Client: The target is bacterial guanylate kinase, which phosphorylates GMP. Where would a nanobody sit on it?

Target sequence: MGSLPASGVLVVLSGPSGVGKTAISEKVIERGNYVRAITATTRSPRDGEQDGVDYHFLSREAFEERIGQGGFLEYAEVHGNLYGSPRADIEKQQQQAHAVLLLIDVQGAKTLREQDVDALHVFLEPPGLEELQRRLADRGDETSEEMELRLENARAELEQKNNYDHCVVNDDLEQAADRLVRILEEEWQRRVGQ

Starting nanobody: QVQLQESGGGSVQAGGSLRLSCVASGSTDSINDMDWYRQAPGKQRELVAGINRGGGTDYGDFVKGRFTISRDNAKNTVYLQMDSLKPEDTAVYYCAAEWGPGYPGDDAYWGHGTQVTVSS

Predicted structure:
């Protein structure tokens, strides 16, 4: 197997809940030599899930040992389980793909920037806060208090977009995926030409 | 967009049973996982059970065989059969639908929750 002329780009994809990060990443992966970063977790595997494919499944003790060894780019506890971006495994993916897509929130992305991790930061945004508000309201099953909390969280996340290298509006899934692919290919060509 | 409607909560004596339902509507073709979470006052939200598109299931350690998750793909509905209920199971139970593997809550849709109260 021939080696790539450069390491693939680590791409941090963030955006507010409901913006379509997973859907756009699936479309992007279909269109080139791109893969999604495989997250590590302490959650038990479900029947049919494969270690190293769906997640890297670790015991809590093993996860915590890796934390102590600096083995994660970032990690968090979510709903009683630990989740993290395993450094060595992601670096291995970068040797085999033009881009590795890391879908994390703005706090995880900030952690990577503070640690000077070499990554391209892309913020995925809805067409506007008004449109996000309408999409959430159209569900019709939320209280006013729940809606206001979601809107506050979305506003806070949107304020973070100036900390990213690129912003992509997800107005139409196919077109947003095309725009993201163009960004990824430009960065790949830049890195190859260095 | 996906909309989730939970039902089946209520009050029951310890040792009793309840069956929760969660109906998904809207753009459901891309849902990978459907999960039940619970949150008691003052505690963190925790996974109760999950079921993926292929029918694989997972349970929180505290369940210990008392609960069963199942899925009816024709009705876009997931069920949680809860047997041998204990007062410690008192919580709001939330249905969640997720598009793929990753951090929980990234592009997840949540229901409003249904209250389960188990009295001694």
């Amino acid at each position: 197997m021939g080696s790539l002329p450069a390491s693939g780009v680590l791409v941090v994809l963030s955006g507010p809940s409901g913006v379509g990060k997973t859907a756009i990443s699936e479309k992007v992966i279909e269109r080139g030599n791109y893969v999604r970063a495989i997250t590590a977790t302490t959650r038990s595997p479900r029947d049919g899930e494969q270690d190293g494919v769906d997640y890297h499944f670790l015991s809590r003790e093993a996860f915590e040992e890796r934390i102590g060894q600096g083995g994660f780019l970032e990690y968090a506890e979510v709903h009683g389980n630990l989740y993290g971006s395993p450094r060595a495994d992601i670096e291995k993916q970068q040797q085999q793909a033009h881009a590795v897509l890391l879908l994390i929130d703005v706090q995880g992305a900030k952690t990577l920037r503070e640690q000077d991790v070499d990554a391209l930061h892309v913020f995925l945004e809805p067409p506007g806060l008004e449109e996000l508000q309408r999409r959430l309201a159209d569900r019709g099953d939320e209280t006013s208090e729940e809606m206001e909390l979601r809107l506050e969280n979305a506003r806070a996340e949107l304020e973070q977009k100036n900390n990213y290298d690129h912003c992509v509006v997800n107005d139409d899934l196919e077109q947003a995926a095309d725009r993201l692919v163009r960004i990824l290919e430009e960065e790949w060509q830049r890195r190859v030409g260095q | 967009q996906v909309q989730l409607q939970e039902s089946g909560g209520g009050s029951v004596q310890a040792g009793g049973s309840l069956r929760l339902s969660c109906v998904a509507s809207g753009s459901t073709d891309s849902i990978n996982d459907m999960d039940w979470y619970r949150q008691a006052p003052g505690k963190q939200r925790e996974l109760v059970a999950g079921i993926n598109r292929g029918g694989g299931t997972d349970y929180g350690d505290f369940v210990k065989g008392r609960f069963t998750i199942s899925r009816d793909n024709a009705k876009n509905t997931v069920y949680l059969q809860m047997d041998s209920l204990k007062p410690e199971d008192t919580a709001v139970y939330y249905c969640a639908a997720e598009w793929g593997p990753g951090y929980p809550g990234d592009d997840a849709y949540w229901g409003h929750g249904t209250q389960v109260t188990v009295s001694s």

Consultant: The modelled site includes target Ser17 to Ala23, Arg43 to Asp47, Glu74 to Ser85 and Leu102 to Asp105. Numbering is sequential along each chain, without an antibody scheme. All structures and binding changes here are computed predictions, not measurements.

Client: Starting in the nanobody's CDR3 loop, is Y103L+D106E a gain or a loss for binding?

Consultant: A predicted loss. It removes an aromatic ring and lengthens an acid, but neither design docks reliably, so contacts cannot explain it.

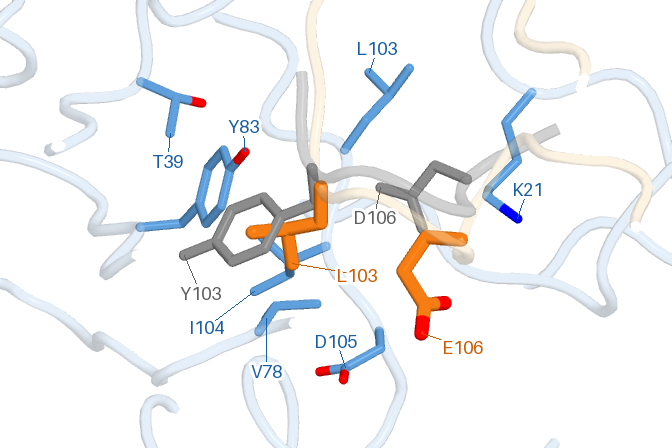
Y103L+D106E near target Lys21, Tyr83 and Ile104, with old side chains gray, new ones orange and target residues blue. These views use one predicted model apiece and draw its polar contacts as dashes; some don't hold up in repeat predictions, and the text doesn't count them.

Client: Would E98P+G100R+P104Y be worth keeping?

Consultant: No, predicted binding declines. Relocating a proline and replacing a glycine may reshape CDR3, but there is still no dependable pose to interpret.

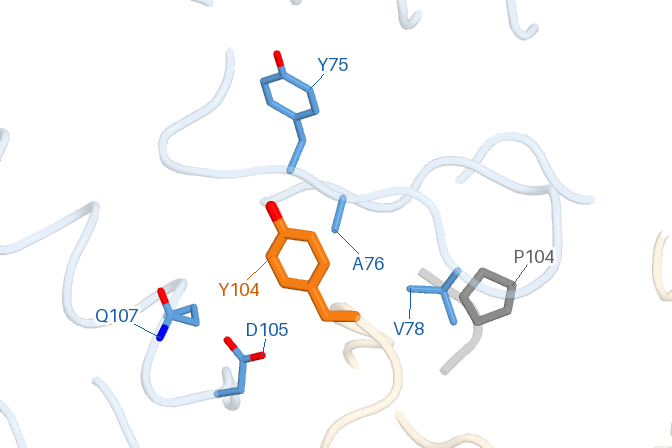
P104Y near target Tyr75, Val78 and Gln107, with the old binder overlaid on the new pose.

Client: Would binding suffer with D106V?

Consultant: No, it is predicted to improve, and this becomes the parent sequence. A pose emerges, with binder Val106 against target Ile104 and its backbone hydrogen-bonded to target Lys21. That hydrophobic neighbor probably suits valine better than an acid.

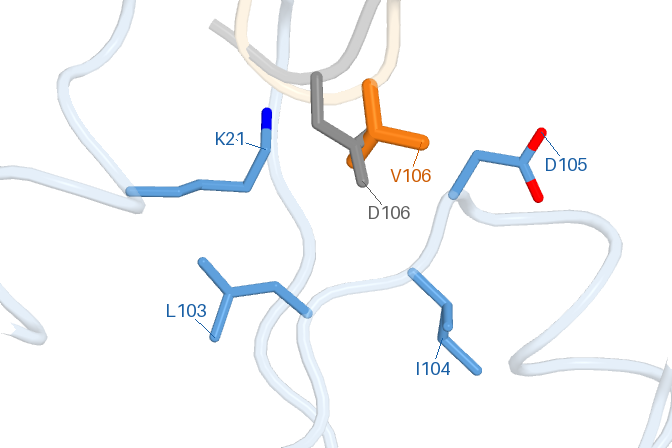
D106V near target Lys21, Leu103, Ile104 and Asp105.

Client: Is G100Q a gain or a loss?

Consultant: A wash in the predictions, so the parent sequence stays. Binder Gly100 only grazes target Thr22 and Arg36, and glutamine finds no lasting partner.

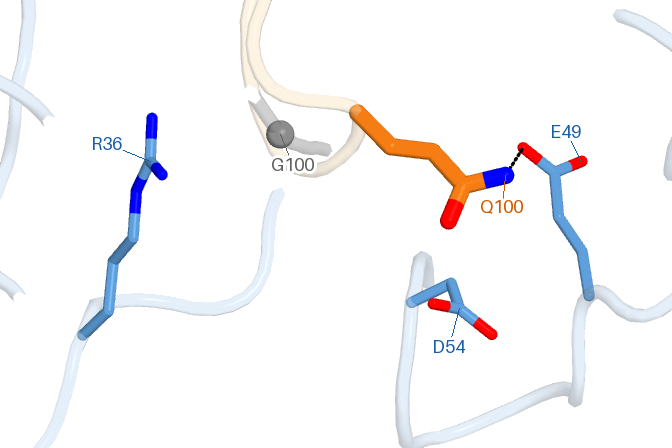
G100Q near target Arg36, Glu49 and Asp54.

Client: Is S30I+G56S+Y103F, spanning all three CDRs, worth adopting?

Consultant: No, modelled binding falls and the pose becomes uncertain. Binder Ser30 hydrogen-bonds to target Glu26, and binder Tyr103 to target Glu74 and the backbone of Tyr83 and Gly84. Losing both hydroxyls may matter, though no substitution is isolated.

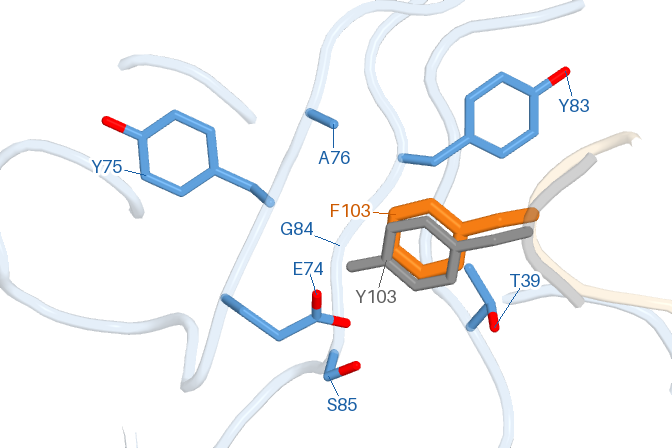
Y103F near target Thr39, Glu74, Tyr83 and Gly84.

Client: Would S30N+Y103R hurt binding?

Consultant: No, predicted binding improves, and both are carried forward. Binder Asn30 gives up the bond to target Glu26, but Arg103 forms a salt bridge with target Glu74 and lies against target Val78 and Tyr83. Arginine plausibly adds charge pairing while retaining some of tyrosine's packing.

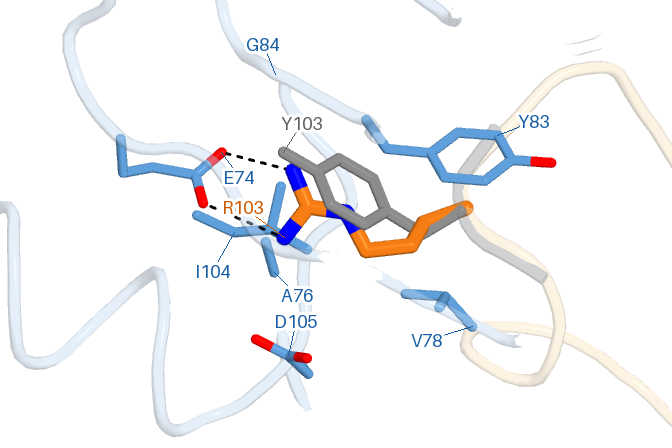
Y103R near target Glu74, Val78 and Tyr83.

Client: Does R103Y+V106S come out as a gain or a loss?

Consultant: A large predicted loss, with no reliable pose. Tyrosine cannot keep the salt bridge, and polar serine replaces a valine nestled against target Lys21, Leu103, Ile104 and Asp105. Either could contribute.

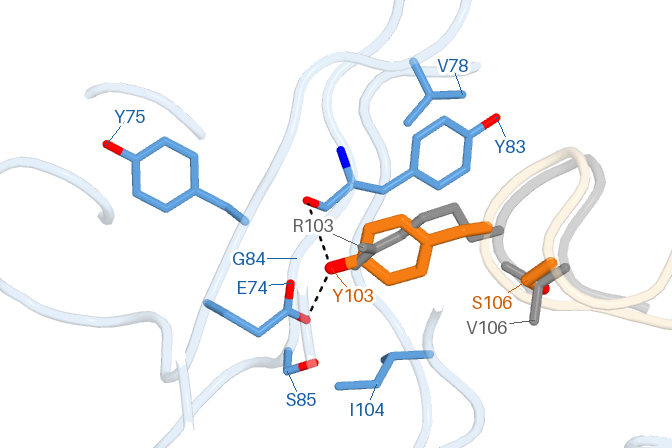
R103Y+V106S near target Glu74, Tyr83 and Ile104.

Client: Would you keep N52Y+D58Q+G100T?

Consultant: No, computed binding drops sharply. In CDR2, Asn52's hydrogen bond to the target Asp47 backbone gives way to tyrosine packing against target Arg46. Binder Asp58 rests on that arginine, whereas neutral Gln58 merely brushes it, as does Thr100. Hydrogen bonds to target Ser17, Gly18 and His79 also vanish.

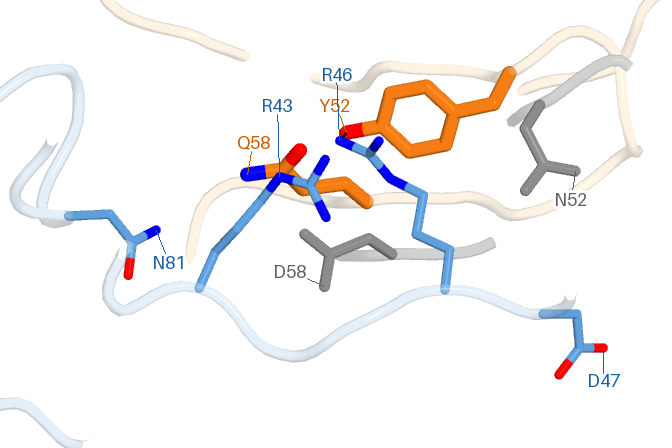
N52Y+D58Q near target Arg43, Arg46 and Asp47.

Client: Would binding suffer with R103G alone?

Consultant: Yes, severely in the predictions, and the mutant has no settled pose. Glycine can neither pair with target Glu74 nor pack against target Val78 and Tyr83, which suggests the arginine is an anchor.

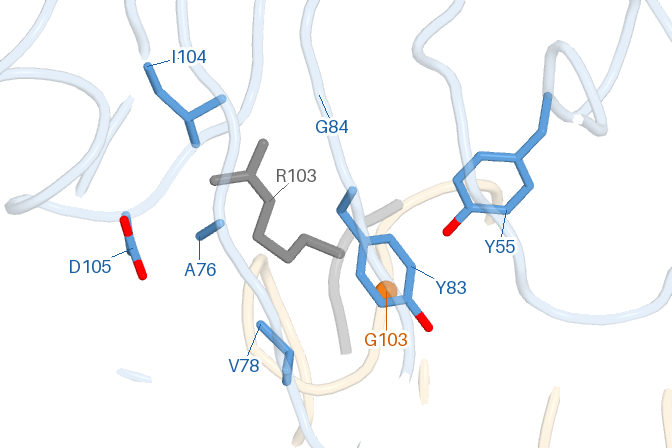
R103G near target Val78, Tyr83 and Ile104.

Client: And G105R, gain or loss?

Consultant: A large computed loss. Binder Gly105 hydrogen-bonds through its backbone to target Ser17; with arginine, docking becomes uncertain. A long, positive side chain may not fit here.

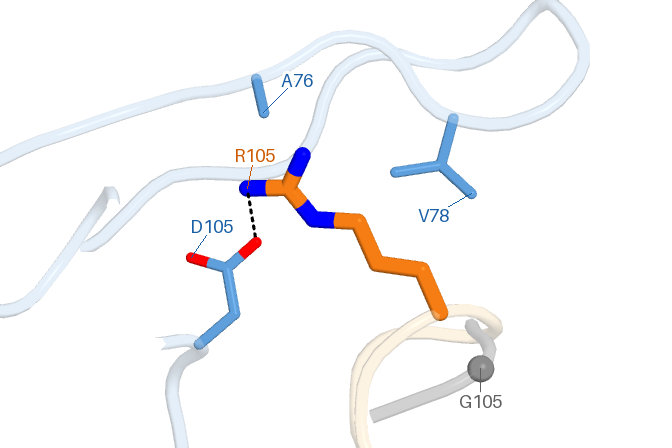
G105R near target Ala76, Val78 and Asp105.

Client: Is W99E+G105N worth keeping?

Consultant: Yes, predicted binding improves, making this the parent sequence. Binder Glu99 touches target Thr22, as tryptophan does. Binder Asn105 trades glycine's bond to target Ser17 for one to target Asp105 and packing on Val78, so a compact amide seems to suit. Elsewhere, binder Leu47 meets target Arg43, and binder Arg103 leaves target Val78 while bonding to Ser85. Hydrogen bonds to target Gly18 and His79 are lost. The credit belongs to the pair.

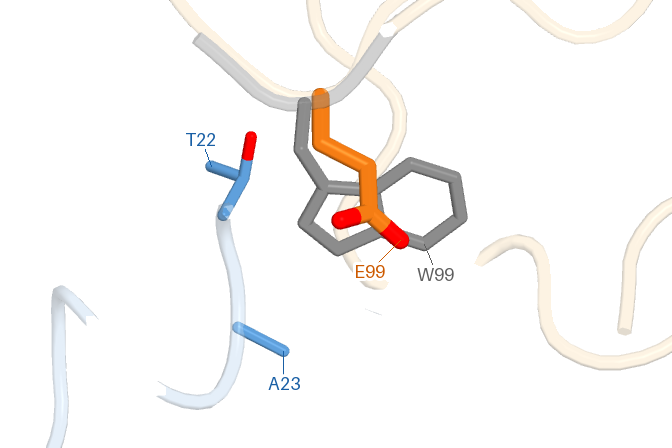
W99E near target Thr22 and Ala23.

Client: Would N105I+Y109H weaken binding?

Consultant: Yes, that is the prediction. Binder Ile105 still touches target Val78 but lacks the amide to bond with target Asp105. Binder Tyr109 rests on target Gly18, whereas the smaller histidine just skims target Ser17. The pose shifts, shedding contacts with target Thr22, Tyr55 and Ser85.

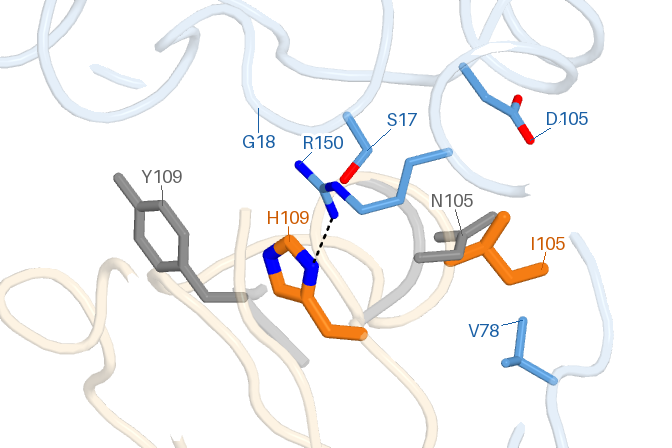
N105I+Y109H near target Ser17, Gly18, Val78 and Asp105.

Client: Do you see D58H+G102V as a gain or a loss?

Consultant: A modelled loss, despite added contacts. Binder His58 reaches target Ser44 as well as Arg46, and binder Val102 keeps glycine's backbone bond to target Tyr55 while adding target Leu103. Binder Asp33 and Glu98 also engage target Arg46. Losing the links to target Arg43 and Ser85 may outweigh this, but the contacts do not settle it.

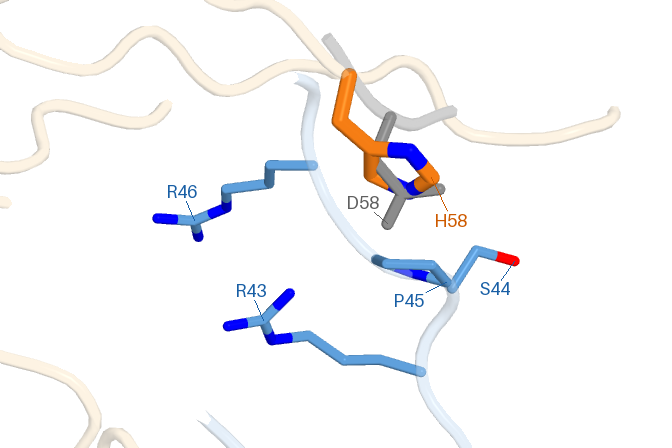
D58H near target Arg43, Ser44, Pro45 and Arg46.

Client: Would E99D+V106S be worth adopting?

Consultant: No, expected binding falls steeply. The shorter acid still meets target Thr22. Binder Ser106 keeps the backbone bond to target Lys21 but loses valine's packing, and contacts with target Ser17, Arg43 and Ser85 disappear. Both mutants containing Ser106 fare badly, hinting that this position needs a nonpolar group.

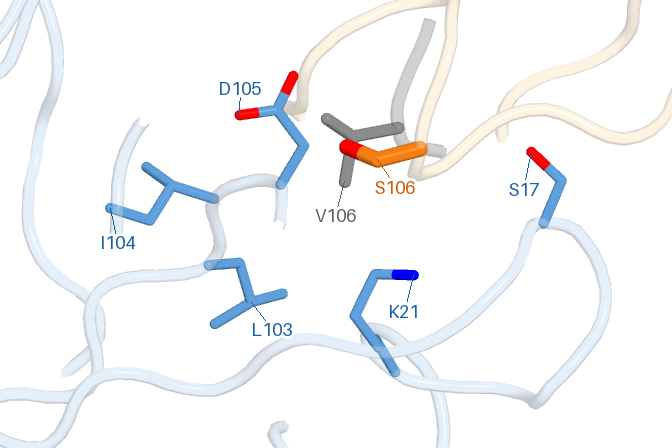
V106S near target Lys21, Leu103 and Ile104.

Client: Would binding suffer under G56P+D107P?

Consultant: Yes, a major decline is predicted, with no trustworthy pose. Binder Gly56 only brushes target Arg46 and Asp47, and binder Asp107 lightly touches target Lys21, Thr22 and Leu103. Proline's backbone constraints may therefore matter more than lost contacts.

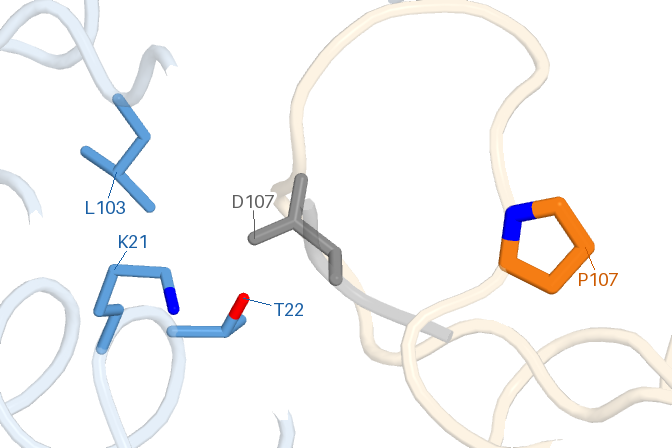
D107P near target Lys21, Thr22 and Leu103, with the mutant overlaid on the earlier pose.

Client: Is D29S+E98I+Y109W a gain or a loss?

Consultant: A predicted gain, and all three enter the parent sequence. Binder positions 29 and 98 shed negative charges but have no steady target contact before or after. Binder Trp109 lies on target Gly18 like tyrosine, with a broader ring. Binder His112 gains a hydrogen bond to target Glu146, while binder Pro101 leaves target Asp54. Which substitution helps is unclear.

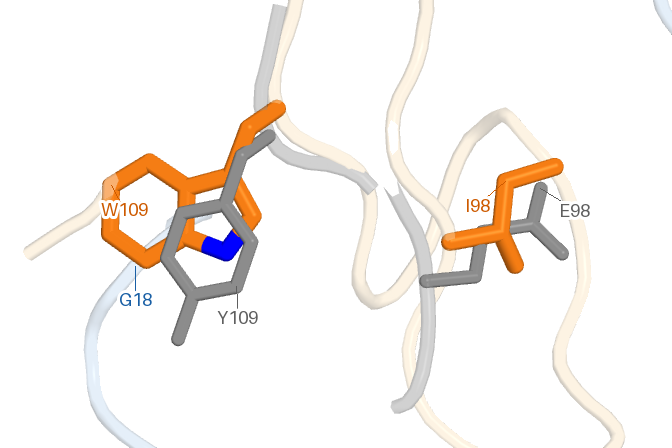
Y109W+E98I with target Gly18.

Client: Should G50L+G56D+E99T be kept?

Consultant: No, computed binding is far poorer and the placement unreliable. Both CDR2 glycines skim target Arg46, so side chains may crowd it, and binder Asp56 could repel nearby target Asp47. Threonine's effect on the contact with target Thr22 is unknown.

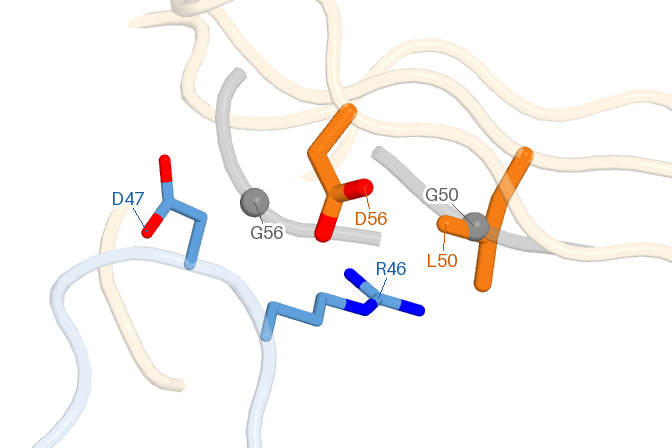
G56D+G50L near target Arg46 and Asp47.

Client: Would G102S+P104D harm binding?

Consultant: Yes, greatly, by prediction. Binder Ser102 preserves the backbone bond to target Tyr55, but Asp104 abandons proline's packing against target Val78 and Tyr83, only grazing Lys21 and Leu103. The pose moves, and binder Arg103 and Asn105 lose target Ser85 and Val78, respectively. A flexible acid probably substitutes poorly for a rigid, nonpolar ring.

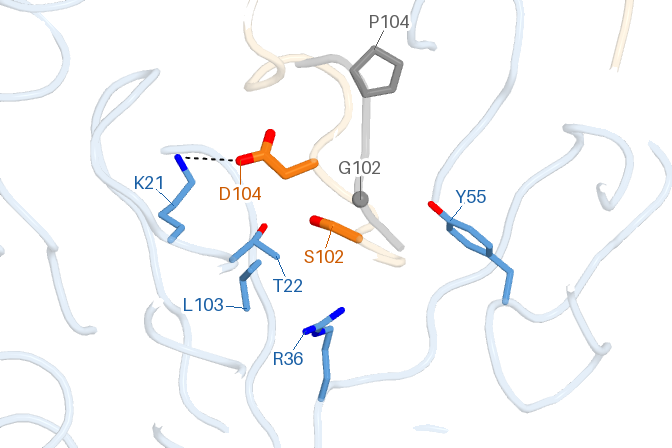
P104D+G102S near target Lys21, Tyr55 and Leu103, with the old binder overlaid on the new pose.

Client: Which design is best overall?

Consultant: The one carrying D29S+S30N+E98I+W99E+Y103R+G105N+D106V+Y109W. It is predicted to bind far better than the start, with a confidently modelled interface.

Final sequence: QVQLQESGGGSVQAGGSLRLSCVASGSTSNINDMDWYRQAPGKQRELVAGINRGGGTDYGDFVKGRFTISRDNAKNTVYLQMDSLKPEDTAVYYCAAIEGPGRPNVDAWWGHGTQVTVSS

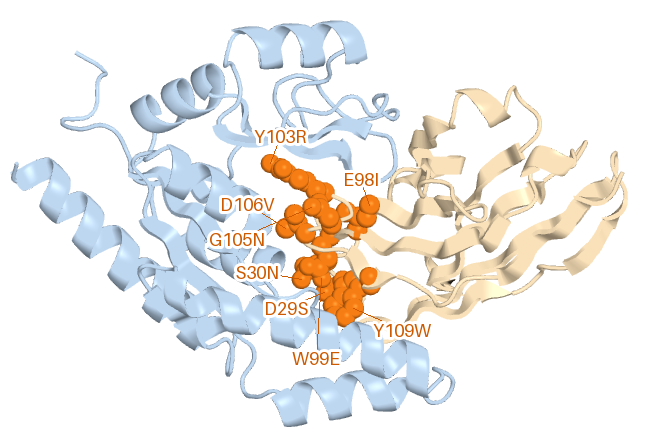
The final complex, with the target pale blue, the binder pale orange and side chains differing from the start as orange spheres.

Client: What does this target want from a binder?

Consultant: The predictions favor an interface centered on CDR3. Best supported are binder Arg103, pairing with target Glu74, and hydrophobic Val106, against target Ile104. With less isolated evidence, they favor binder Pro104 on target Val78 and Tyr83, a small amide at 105 bonding to target Asp105, and a large aromatic at 109 over target Gly18.

Around that core, binder Asp33 and Asp35 form salt bridges with target Arg46, binder Asn52 bonds to the target Asp47 backbone, and framework Tyr37, Arg45 and Trp110 pack against target His79.

The predictions disfavor glycine at binder 103 and arginine at 105. Combined substitutions also argue against serine at 106, an acid at 104, proline at 107 and replacing the glycines at 50 and 56.